Antibody mutations against the quinol monooxygenase YgiN

The target is YgiN, a bacterial quinol monooxygenase. The site spans a helical surface, the strands beside it and nearby loop residues, mixing hydrophobic and charged side chains.

Target sequence: MIKVIAKSFPKEGKVENILELSKELVKETLKENGCIKYEMYQDIKDPNVLIMIEEWETIEDLNSHMASEHFKRIVPKIGEYREKDSEISVCKKLI

Starting antibody Fv: VH: QVQLLQSGAELVRPGSSVKISCKASGYDFTTNFMHWVKQRPGQGLEWIGQIFPVFDDTHYNGNFRDKATLTADKSSSTAYMHLSSLTSEDSAVYFCARSKPGLSPFDYWGQGTLVTVSA VL: DIQMTQSPASLSVSVGETVTITCRASENIYNYLIWYQQKQGKSPQLLVYAASKLADGVPSRFSGSGSGTQYSLKINSLQSEDFGSYYCQHYDPFGATFGAGTKLEIK

In silico complex, binder last:
Amino acid sequence: MIKVIAKSFPKEGKVENILELSKELVKETLKENGCIKYEMYQDIKDPNVLIMIEEWETIEDLNSHMASEHFKRIVPKIGEYREKDSEISVCKKLI
Amino acid sequence: QVQLLQSGAELVRPGSSVKISCKASGYDFTTNFMHWVKQRPGQGLEWIGQIFPVFDDTHYNGNFRDKATLTADKSSSTAYMHLSSLTSEDSAVYFCARSKPGLSPFDYWGQGTLVTVSA
Amino acid sequence: DIQMTQSPASLSVSVGETVTITCRASENIYNYLIWYQQKQGKSPQLLVYAASKLADGVPSRFSGSGSGTQYSLKINSLQSEDFGSYYCQHYDPFGATFGAGTKLEIK
């Protein structure tokens, strides 16, 4: 099982633009084989920090996700509304 | 500061093998990709393969699947590339390079390791 | 497998000229296109990523553009330190592909 934590940093006033694009991304991603969790969160103290929390059964499933048509089409569009590059952590459980 | 420090130059004979190292510092080696790139004298760049150390997940250029083997030692933050059955075609400079997760560019490169295959 | 066709293979140009290098992908790569600069005897260095984003410290005379299958790197007002080789690259989760390179020589 693979845990991914992806932080996005929207441009001022652009959170809703990212959310609208993310709705389609989430819908299509939840249909993928091996997608266990794919949910977007907002930092309570900083509304300009959006966090995607993902769980995948295998690394191959995560790779297939990033190669999917919906990922390739949507993620660059989201990128136009970001102030800076996303910070992505691929994690293993320690405790 | 992110640094990738590669092992020194190798002079080897045809039919032998060589193992090149790339020691990473200044970042989390296990959760970032390490790539290997070949450059023959006066030629362009050729991607060999990648490893994601936390899962030992590897992908290779088809031209190198029977030539290169990528491994990683997580405890020493060192990536390795083993080249087998060396010929003069394998004489090149070999680079390691890092990318972050998320289809990121190769943002840090090692200094290169010259391998010379000579009778 | 995605193929990257880079042109021209070489250019001989004068300081102060404007240079355009092109890269064509065999299919839509959705702006996952990177440019590297390599000076003689050195490691490649990141120049542009995401088709048009300049890496930190890259002079503004460099610009990347394009979409779909057609991408370009433009160097305005060429400086003597811009001499070297340039490579486009596509990267996805399963691998990477470099263009054949463009050698930029100062006339």

All structures and binding effects here are computed, and none has been tested by experiment. H: and L: mark the antibody's heavy and light chains, each numbered sequentially, while unprefixed residues belong to the target. Each variant is built on and compared with the current lead, initially the starting Fv.

Variant 1. The mutations are L:tyrosine 30 to phenylalanine and L:tyrosine 49 to asparagine. L:Tyr30 in CDR-L1 packs against Lys72 and Arg73, and framework L:Tyr49 rests on Asp85 and hydrogen-bonds to it. The variant ranks worse. L:Phe30 keeps its neighbors and H:Leu103 gains Met66, but L:Asn49 makes no lasting contact. Losing Asp85 is a plausible cost, though the mutations are not separated.

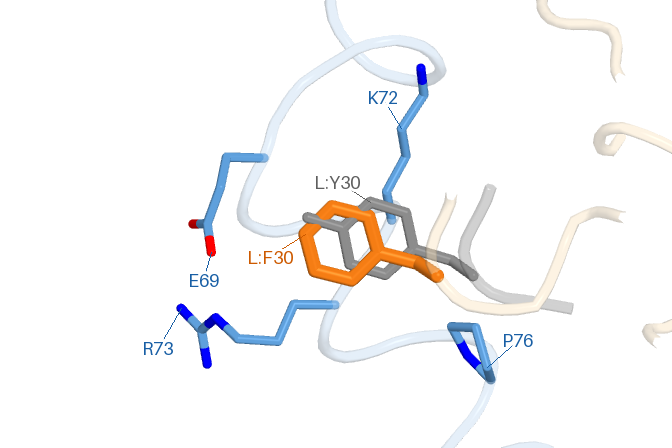
L:tyrosine 30 to phenylalanine near Lys72 and Arg73, with the old side chain gray, the new one orange and target residues blue. Only one of the repeated predictions is pictured each time, with dashes for its possible hydrogen bonds; only those that persist from model to model count as bonds in the text.

Variant 2. L:tyrosine 30 goes to glutamate, L:tyrosine 32 to methionine and L:lysine 53 to arginine. The tyrosines cover Lys72, Arg73 and Pro76, while L:Lys53 in CDR-L2 forms a salt bridge with Asp85. This is expected to be a far weaker binder. No reliable pose emerges, so any explanation is tentative, but the helix may need flat rings against it.

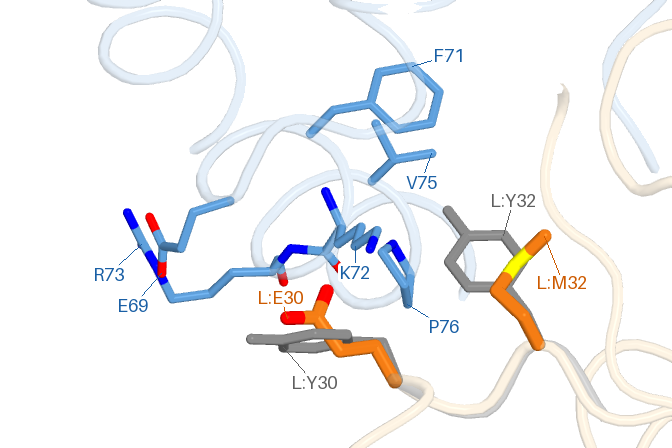
L:tyrosine 30 to glutamate and L:tyrosine 32 to methionine, overlaid on the earlier design's pose near Lys72, Arg73 and Pro76.

Variant 3. L:asparagine 31, a CDR-L1 residue without a steady target contact, changes to lysine. The variant is predicted to bind more tightly and becomes the current lead. L:Lys31 forms a salt bridge with Glu80. The longer, positive side chain probably helps by reaching an acid that asparagine leaves unused.

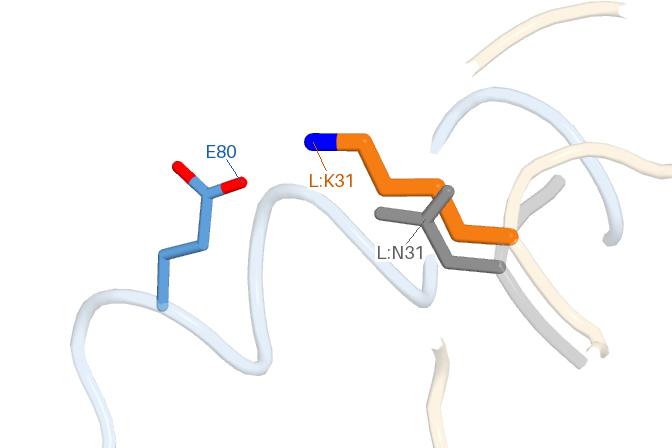
L:asparagine 31 to lysine, with Glu80.

Variant 4. L:tyrosine 49 to leucine is paired with L:phenylalanine 94 to methionine. The first position binds Asp85, and the second, in CDR-L3, lies against Asn63 and Ala67. The pair is computed to be strongly unfavorable. The model cannot place the antibody with confidence. Both rings and the hydroxyl that bonds to Asp85 are gone, and any of these could matter.

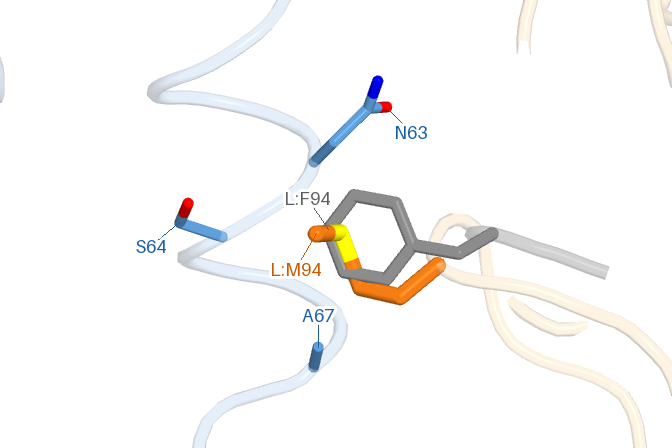
L:phenylalanine 94 to methionine, with Asn63, Ser64 and Ala67.

Variant 5. H:asparagine 32 changes to tyrosine, H:phenylalanine 55 to tyrosine and H:aspartate 57 to asparagine. H:Asn32 has no steady partner. In CDR-H2, H:Phe55 contacts Ile2 and Ile59, and H:Asp57 touches Ile59 and hydrogen-bonds to Asn63 near the like-charged Glu60. The variant ranks far worse, and its pose is uncertain. Any relief of charge repulsion appears outweighed, perhaps by a hydroxyl placed among hydrophobic residues.

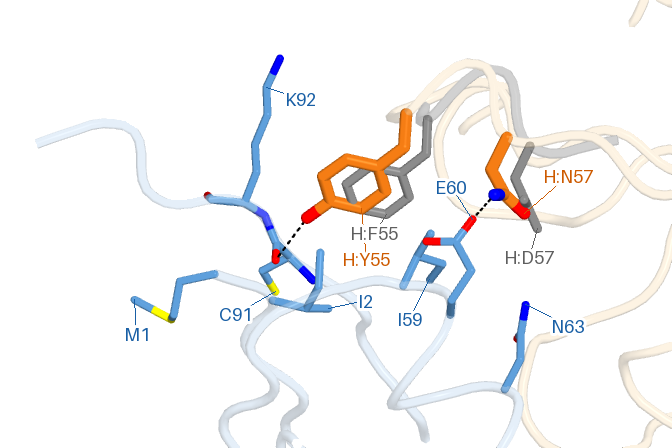
H:phenylalanine 55 to tyrosine and H:aspartate 57 to asparagine, near Ile2, Ile59, Glu60 and Asn63.

Variant 6. H:glycine 102 in CDR-H3, which only grazes Met66 and Ile88, changes to leucine. Binding is predicted to be weaker. H:Leu102 nestles against Leu62, Met66, Ile88 and Val90, while H:Asp57 loses its hydrogen bond to Asn63. Leucine suits this hydrophobic patch chemically, but in this background the added bulk may shift neighboring contacts.

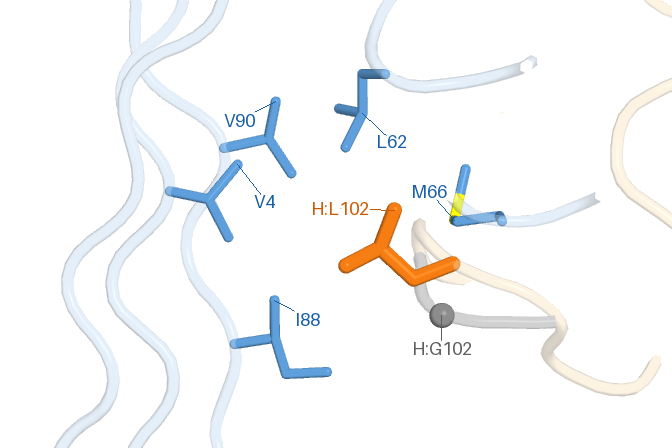
H:glycine 102 to leucine, with Leu62, Met66, Ile88 and Val90.

Variant 7. The mutation is L:proline 93 to histidine, at a CDR-L3 position that sits against Asn63, Met66 and Ala67. It is expected to reduce affinity sharply. L:His93 and H:His59 both gain hydrogen bonds to Asn63, and L:Phe94 reaches Ser64. However, position 93 loses Ala67 and H:Phe52 loses Ile59. The compact, rigid proline probably provides a fit that new polar bonds cannot replace.

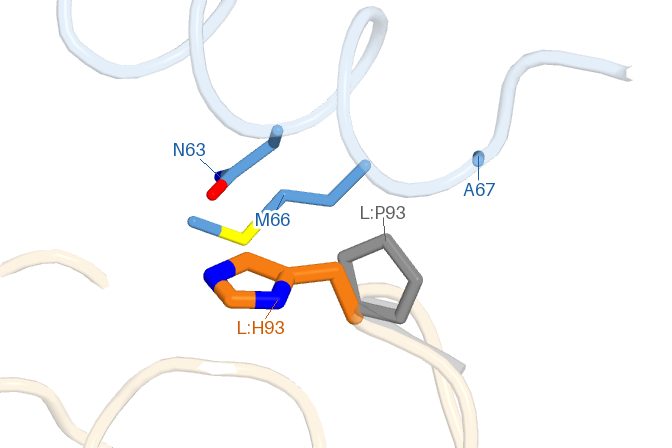
L:proline 93 to histidine, with Asn63, Met66 and Ala67.

Variant 8. H:proline 101 goes to leucine, L:tyrosine 30 to valine and L:phenylalanine 94 to asparagine. The original residues contact Val90, the Lys72 and Arg73 pair, and Asn63 and Ala67, respectively. A far weaker binder is expected. With no dependable pose and changes in separate loops, the loss cannot be assigned to one mutation.

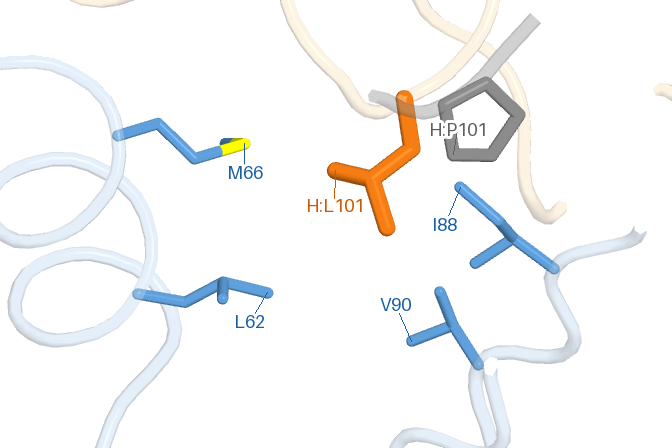
H:proline 101 to leucine, with Leu62, Met66, Ile88 and Val90.

Variant 9. H:threonine 31 changes to serine and H:threonine 58 to isoleucine. The former brushes Val90 from CDR-H1, and the latter, in CDR-H2, has no regular target contact. The variant ranks better and is now the current lead. Neither new residue holds the target, but H:Val54 gains packing against Lys92, which H:Phe55 also touches in this design. A small resettling of the loops could explain the gain, with neither mutation isolated.

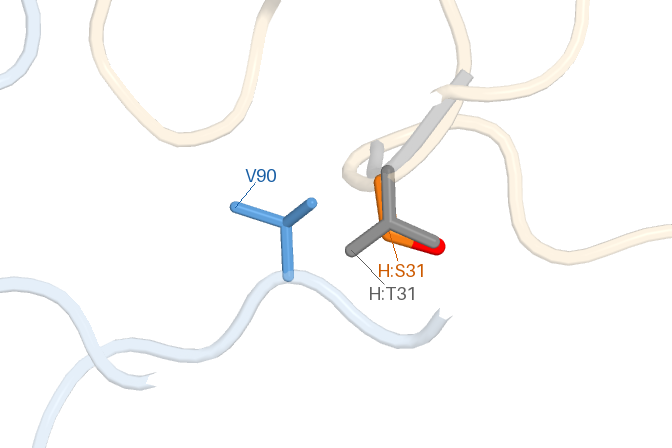
H:threonine 31 to serine, with Val90.

Variant 10. H:phenylalanine 55, lying against Ile2, Ile59, Val90 and Lys92, changes to histidine. The variant is predicted to bind much more weakly. No trustworthy pose is found. Since this mutation comes alone, it suggests that the largely hydrophobic surface needs a nonpolar ring and tolerates a smaller, polar one poorly.

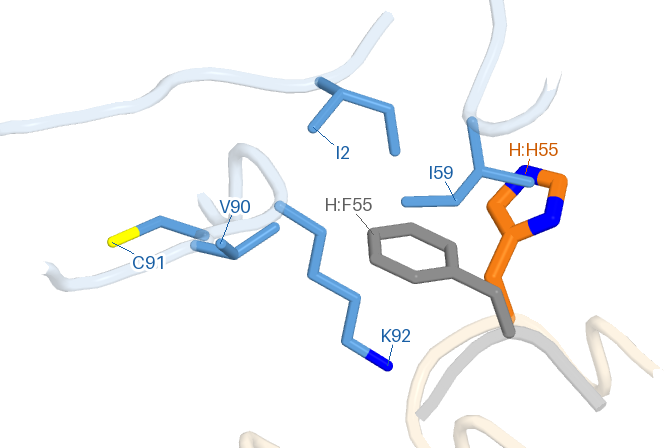
H:phenylalanine 55 to histidine, with Ile2, Ile59, Val90 and Lys92.

Variant 11. H:aspartate 57 to tyrosine accompanies H:leucine 103 to valine. H:Asp57 contacts Ile59 and Asn63 beside Glu60, and H:Leu103 in CDR-H3 rests on Met66. The combination is computed to be highly unfavorable. H:Tyr57 keeps the Asn63 bond and packs against Ile59 and Glu60, H:Val103 touches Met66 and Phe71, and L:Phe94 gains Ser64. H:Phe55 loses Ile59, however, so the new ring may crowd a useful neighbor.

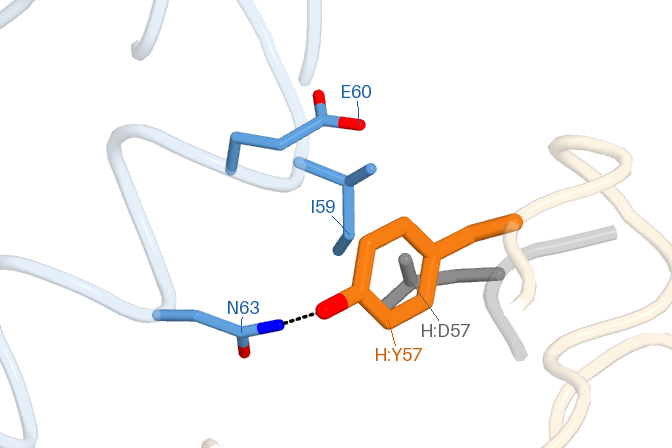
H:aspartate 57 to tyrosine, with Ile59, Glu60 and Asn63.

Variant 12. H:valine 54 goes to isoleucine, L:tyrosine 30 to phenylalanine and L:tyrosine 49 to phenylalanine. These positions contact Lys92, the Lys72 and Arg73 pair, and Asp85, respectively. Conservative as the mutations are, the variant ranks far worse. The packing partners all remain, but the hydrogen bond to Asp85 disappears. As in variant 1, both tyrosine hydroxyls are missing, so either or both may be important.

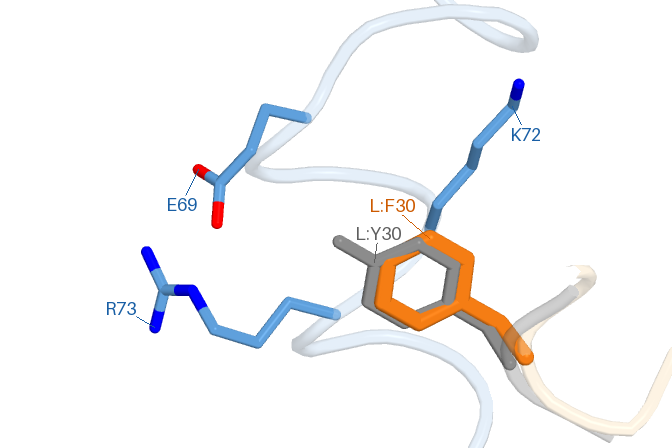
L:tyrosine 30 to phenylalanine, with Glu69, Lys72 and Arg73.

Variant 13. H:valine 54, against Lys92, changes to aspartate, and H:proline 101, against Val90, to glutamine. Together they are expected to reduce affinity greatly. H:Asp54 forms a salt bridge with Lys92, H:Gln101 touches Val90 and hydrogen-bonds to its backbone, and H:Leu103 gains Phe71. Meanwhile H:Phe52 loses both Ile59 and Val90. The polar gains seem not to repay that hydrophobic packing.

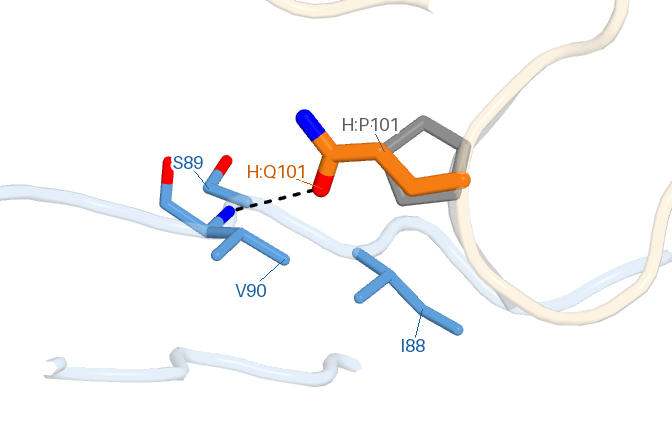
H:proline 101 to glutamine, with Ile88, Ser89 and Val90.

Variant 14. H:phenylalanine 55 goes to isoleucine, L:tyrosine 32 to alanine and L:proline 93 to aspartate. H:Phe55 covers the patch around Ile2 and Ile59, L:Tyr32 meets Lys72 and Pro76, and L:Pro93 meets Asn63, Met66 and Ala67. Much weaker binding is predicted, and the model settles on no convincing pose. Removing rings from across the interface probably sacrifices too much packing.

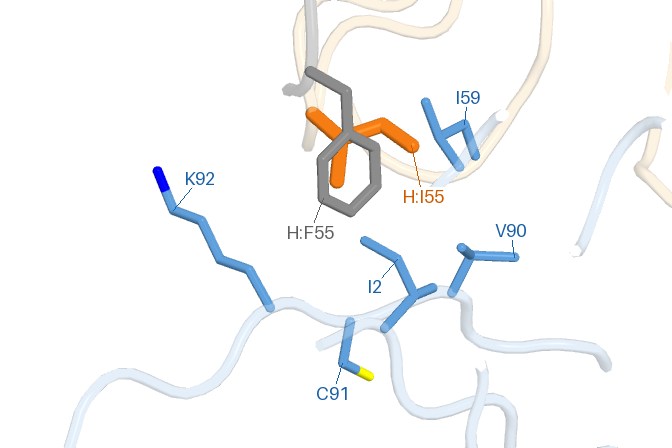
H:phenylalanine 55 to isoleucine, with Ile2, Ile59, Val90 and Lys92.

Variant 15. H:phenylalanine 52 in CDR-H2, which contacts Ile59 and Val90, changes to tryptophan. This is expected to be a weaker binder. H:Trp52 keeps both partners, but H:Val54 and H:Phe55 lose Lys92, and H:Leu103 loses Met66. The larger ring may prop its neighbors away from the target.

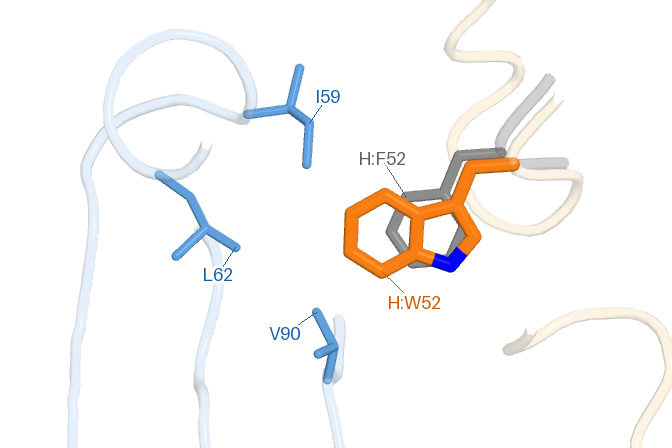
H:phenylalanine 52 to tryptophan, with Ile59, Leu62 and Val90.

Variant 16. H:aspartate 57 to leucine is combined with L:proline 93 to valine. Both original residues engage Asn63, with H:Asp57 also touching Ile59 and L:Pro93 touching Met66 and Ala67. The variant ranks far worse. H:Leu57 only skims the target and cannot keep the hydrogen bond, L:Val93 misses Ala67, and H:Leu103 loses Met66. The grip on this helix appears to loosen.

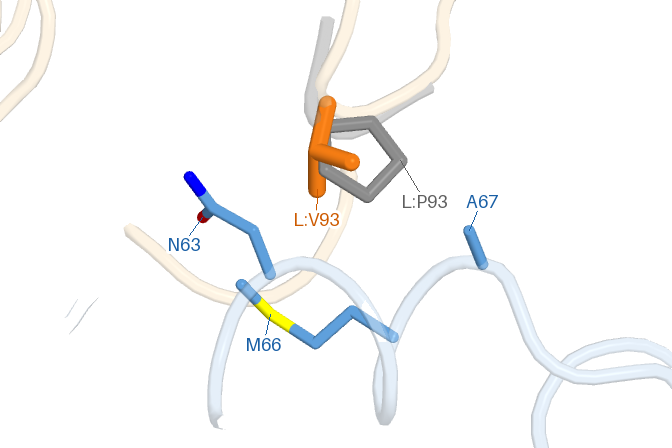
L:proline 93 to valine, with Asn63, Met66 and Ala67.

Variant 17. H:serine 31 goes to arginine, H:aspartate 57 to tyrosine and L:tyrosine 30 to phenylalanine. H:Ser31 has no steady partner, H:Asp57 contacts Ile59 and Asn63, and L:Tyr30 contacts Lys72 and Arg73. The set is computed to be strongly unfavorable. H:Arg31 just reaches Val90, the other replacements keep those partners, H:Leu103 gains Phe71 and L:Phe94 gains Ser64. These contacts do not explain the loss.

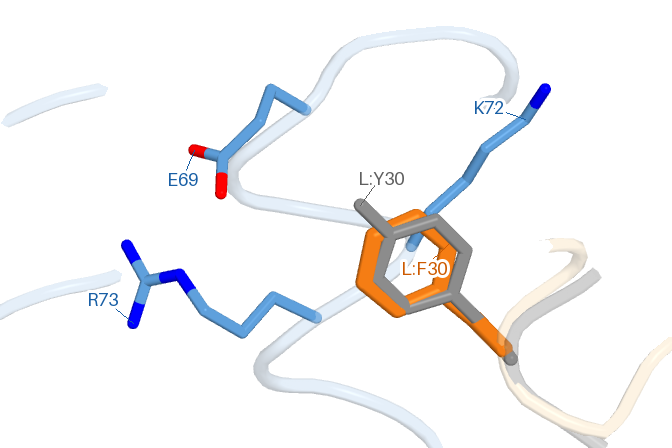
L:tyrosine 30 to phenylalanine, with Glu69, Lys72 and Arg73.

Variant 18. H:phenylalanine 33 changes to serine, H:glycine 102 to leucine and L:tyrosine 32 to phenylalanine. H:Phe33 in CDR-H1 makes no steady target contact, H:Gly102 grazes Ile88, and L:Tyr32 lies against Lys72 and Pro76. The variant is predicted to bind more tightly and becomes the current lead. H:Ser33 stays clear of the target, while H:Leu102 packs against Leu62, Met66, Ile88 and Val90. L:Phe32 and H:Leu103 both add Phe71, and H:Phe55 loses Lys92. Leucine alone ranks worse in variant 6, so its value seems to depend on context. The smaller H:Ser33 might make room for it, but no variant isolates that effect.

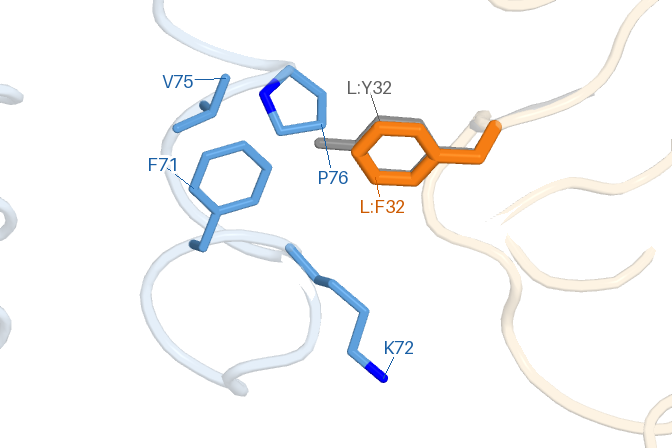
L:tyrosine 32 to phenylalanine, with Phe71, Lys72, Val75 and Pro76.

Variant 18 is the best design overall, ranking far better than the start with a confidently modeled interface. It carries H:Ser31, H:Ser33, H:Ile58, H:Leu102, L:Lys31 and L:Phe32.

Final Fv: VH: QVQLLQSGAELVRPGSSVKISCKASGYDFTSNSMHWVKQRPGQGLEWIGQIFPVFDDIHYNGNFRDKATLTADKSSSTAYMHLSSLTSEDSAVYFCARSKPLLSPFDYWGQGTLVTVSA VL: DIQMTQSPASLSVSVGETVTITCRASENIYKFLIWYQQKQGKSPQLLVYAASKLADGVPSRFSGSGSGTQYSLKINSLQSEDFGSYYCQHYDPFGATFGAGTKLEIK

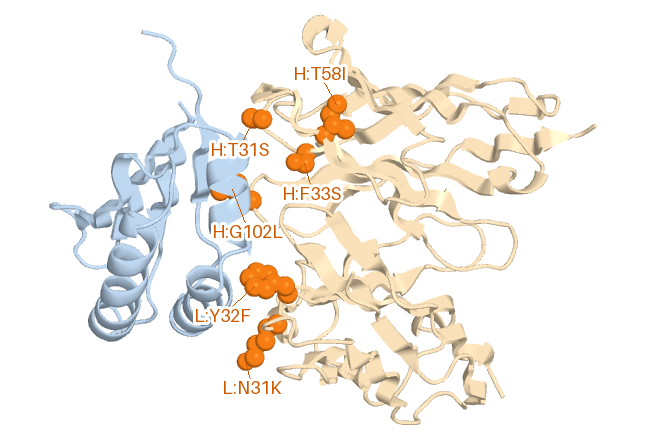
The final complex, with the target pale blue, the binder pale orange and side chains that differ from the start as orange spheres.

The predictions favor a hydrophobic center with well-fitted side chains. Phenylalanines at H:52 and H:55 cover the region of Ile2, Ile59 and Val90, and H:Pro101 rests on Val90. Leucines at H:102 and H:103 cover Leu62, Met66, Phe71 and Ile88, though H:Leu102 is favored only alongside other mutations. Compact L:Pro93 fits against Asn63, Met66 and Ala67 with L:Phe94 beside it, and aromatic rings at L:30 and L:32 lie along the helix from Phe71 to Pro76.

Around this center, the models favor lysine at L:31 for Glu80, the only gain traced to a single mutation. They also retain L:Tyr49 and L:Lys53 for Asp85, and H:Asp57 for Asn63. Support for these and for L:Tyr30 is less direct, because they are only ever replaced in combination.

The predictions argue against tryptophan at H:52, histidine at H:55 or L:93, and stripping several interface rings at once. They also disfavor new hydrogen bonds or salt bridges that come at the expense of existing hydrophobic packing.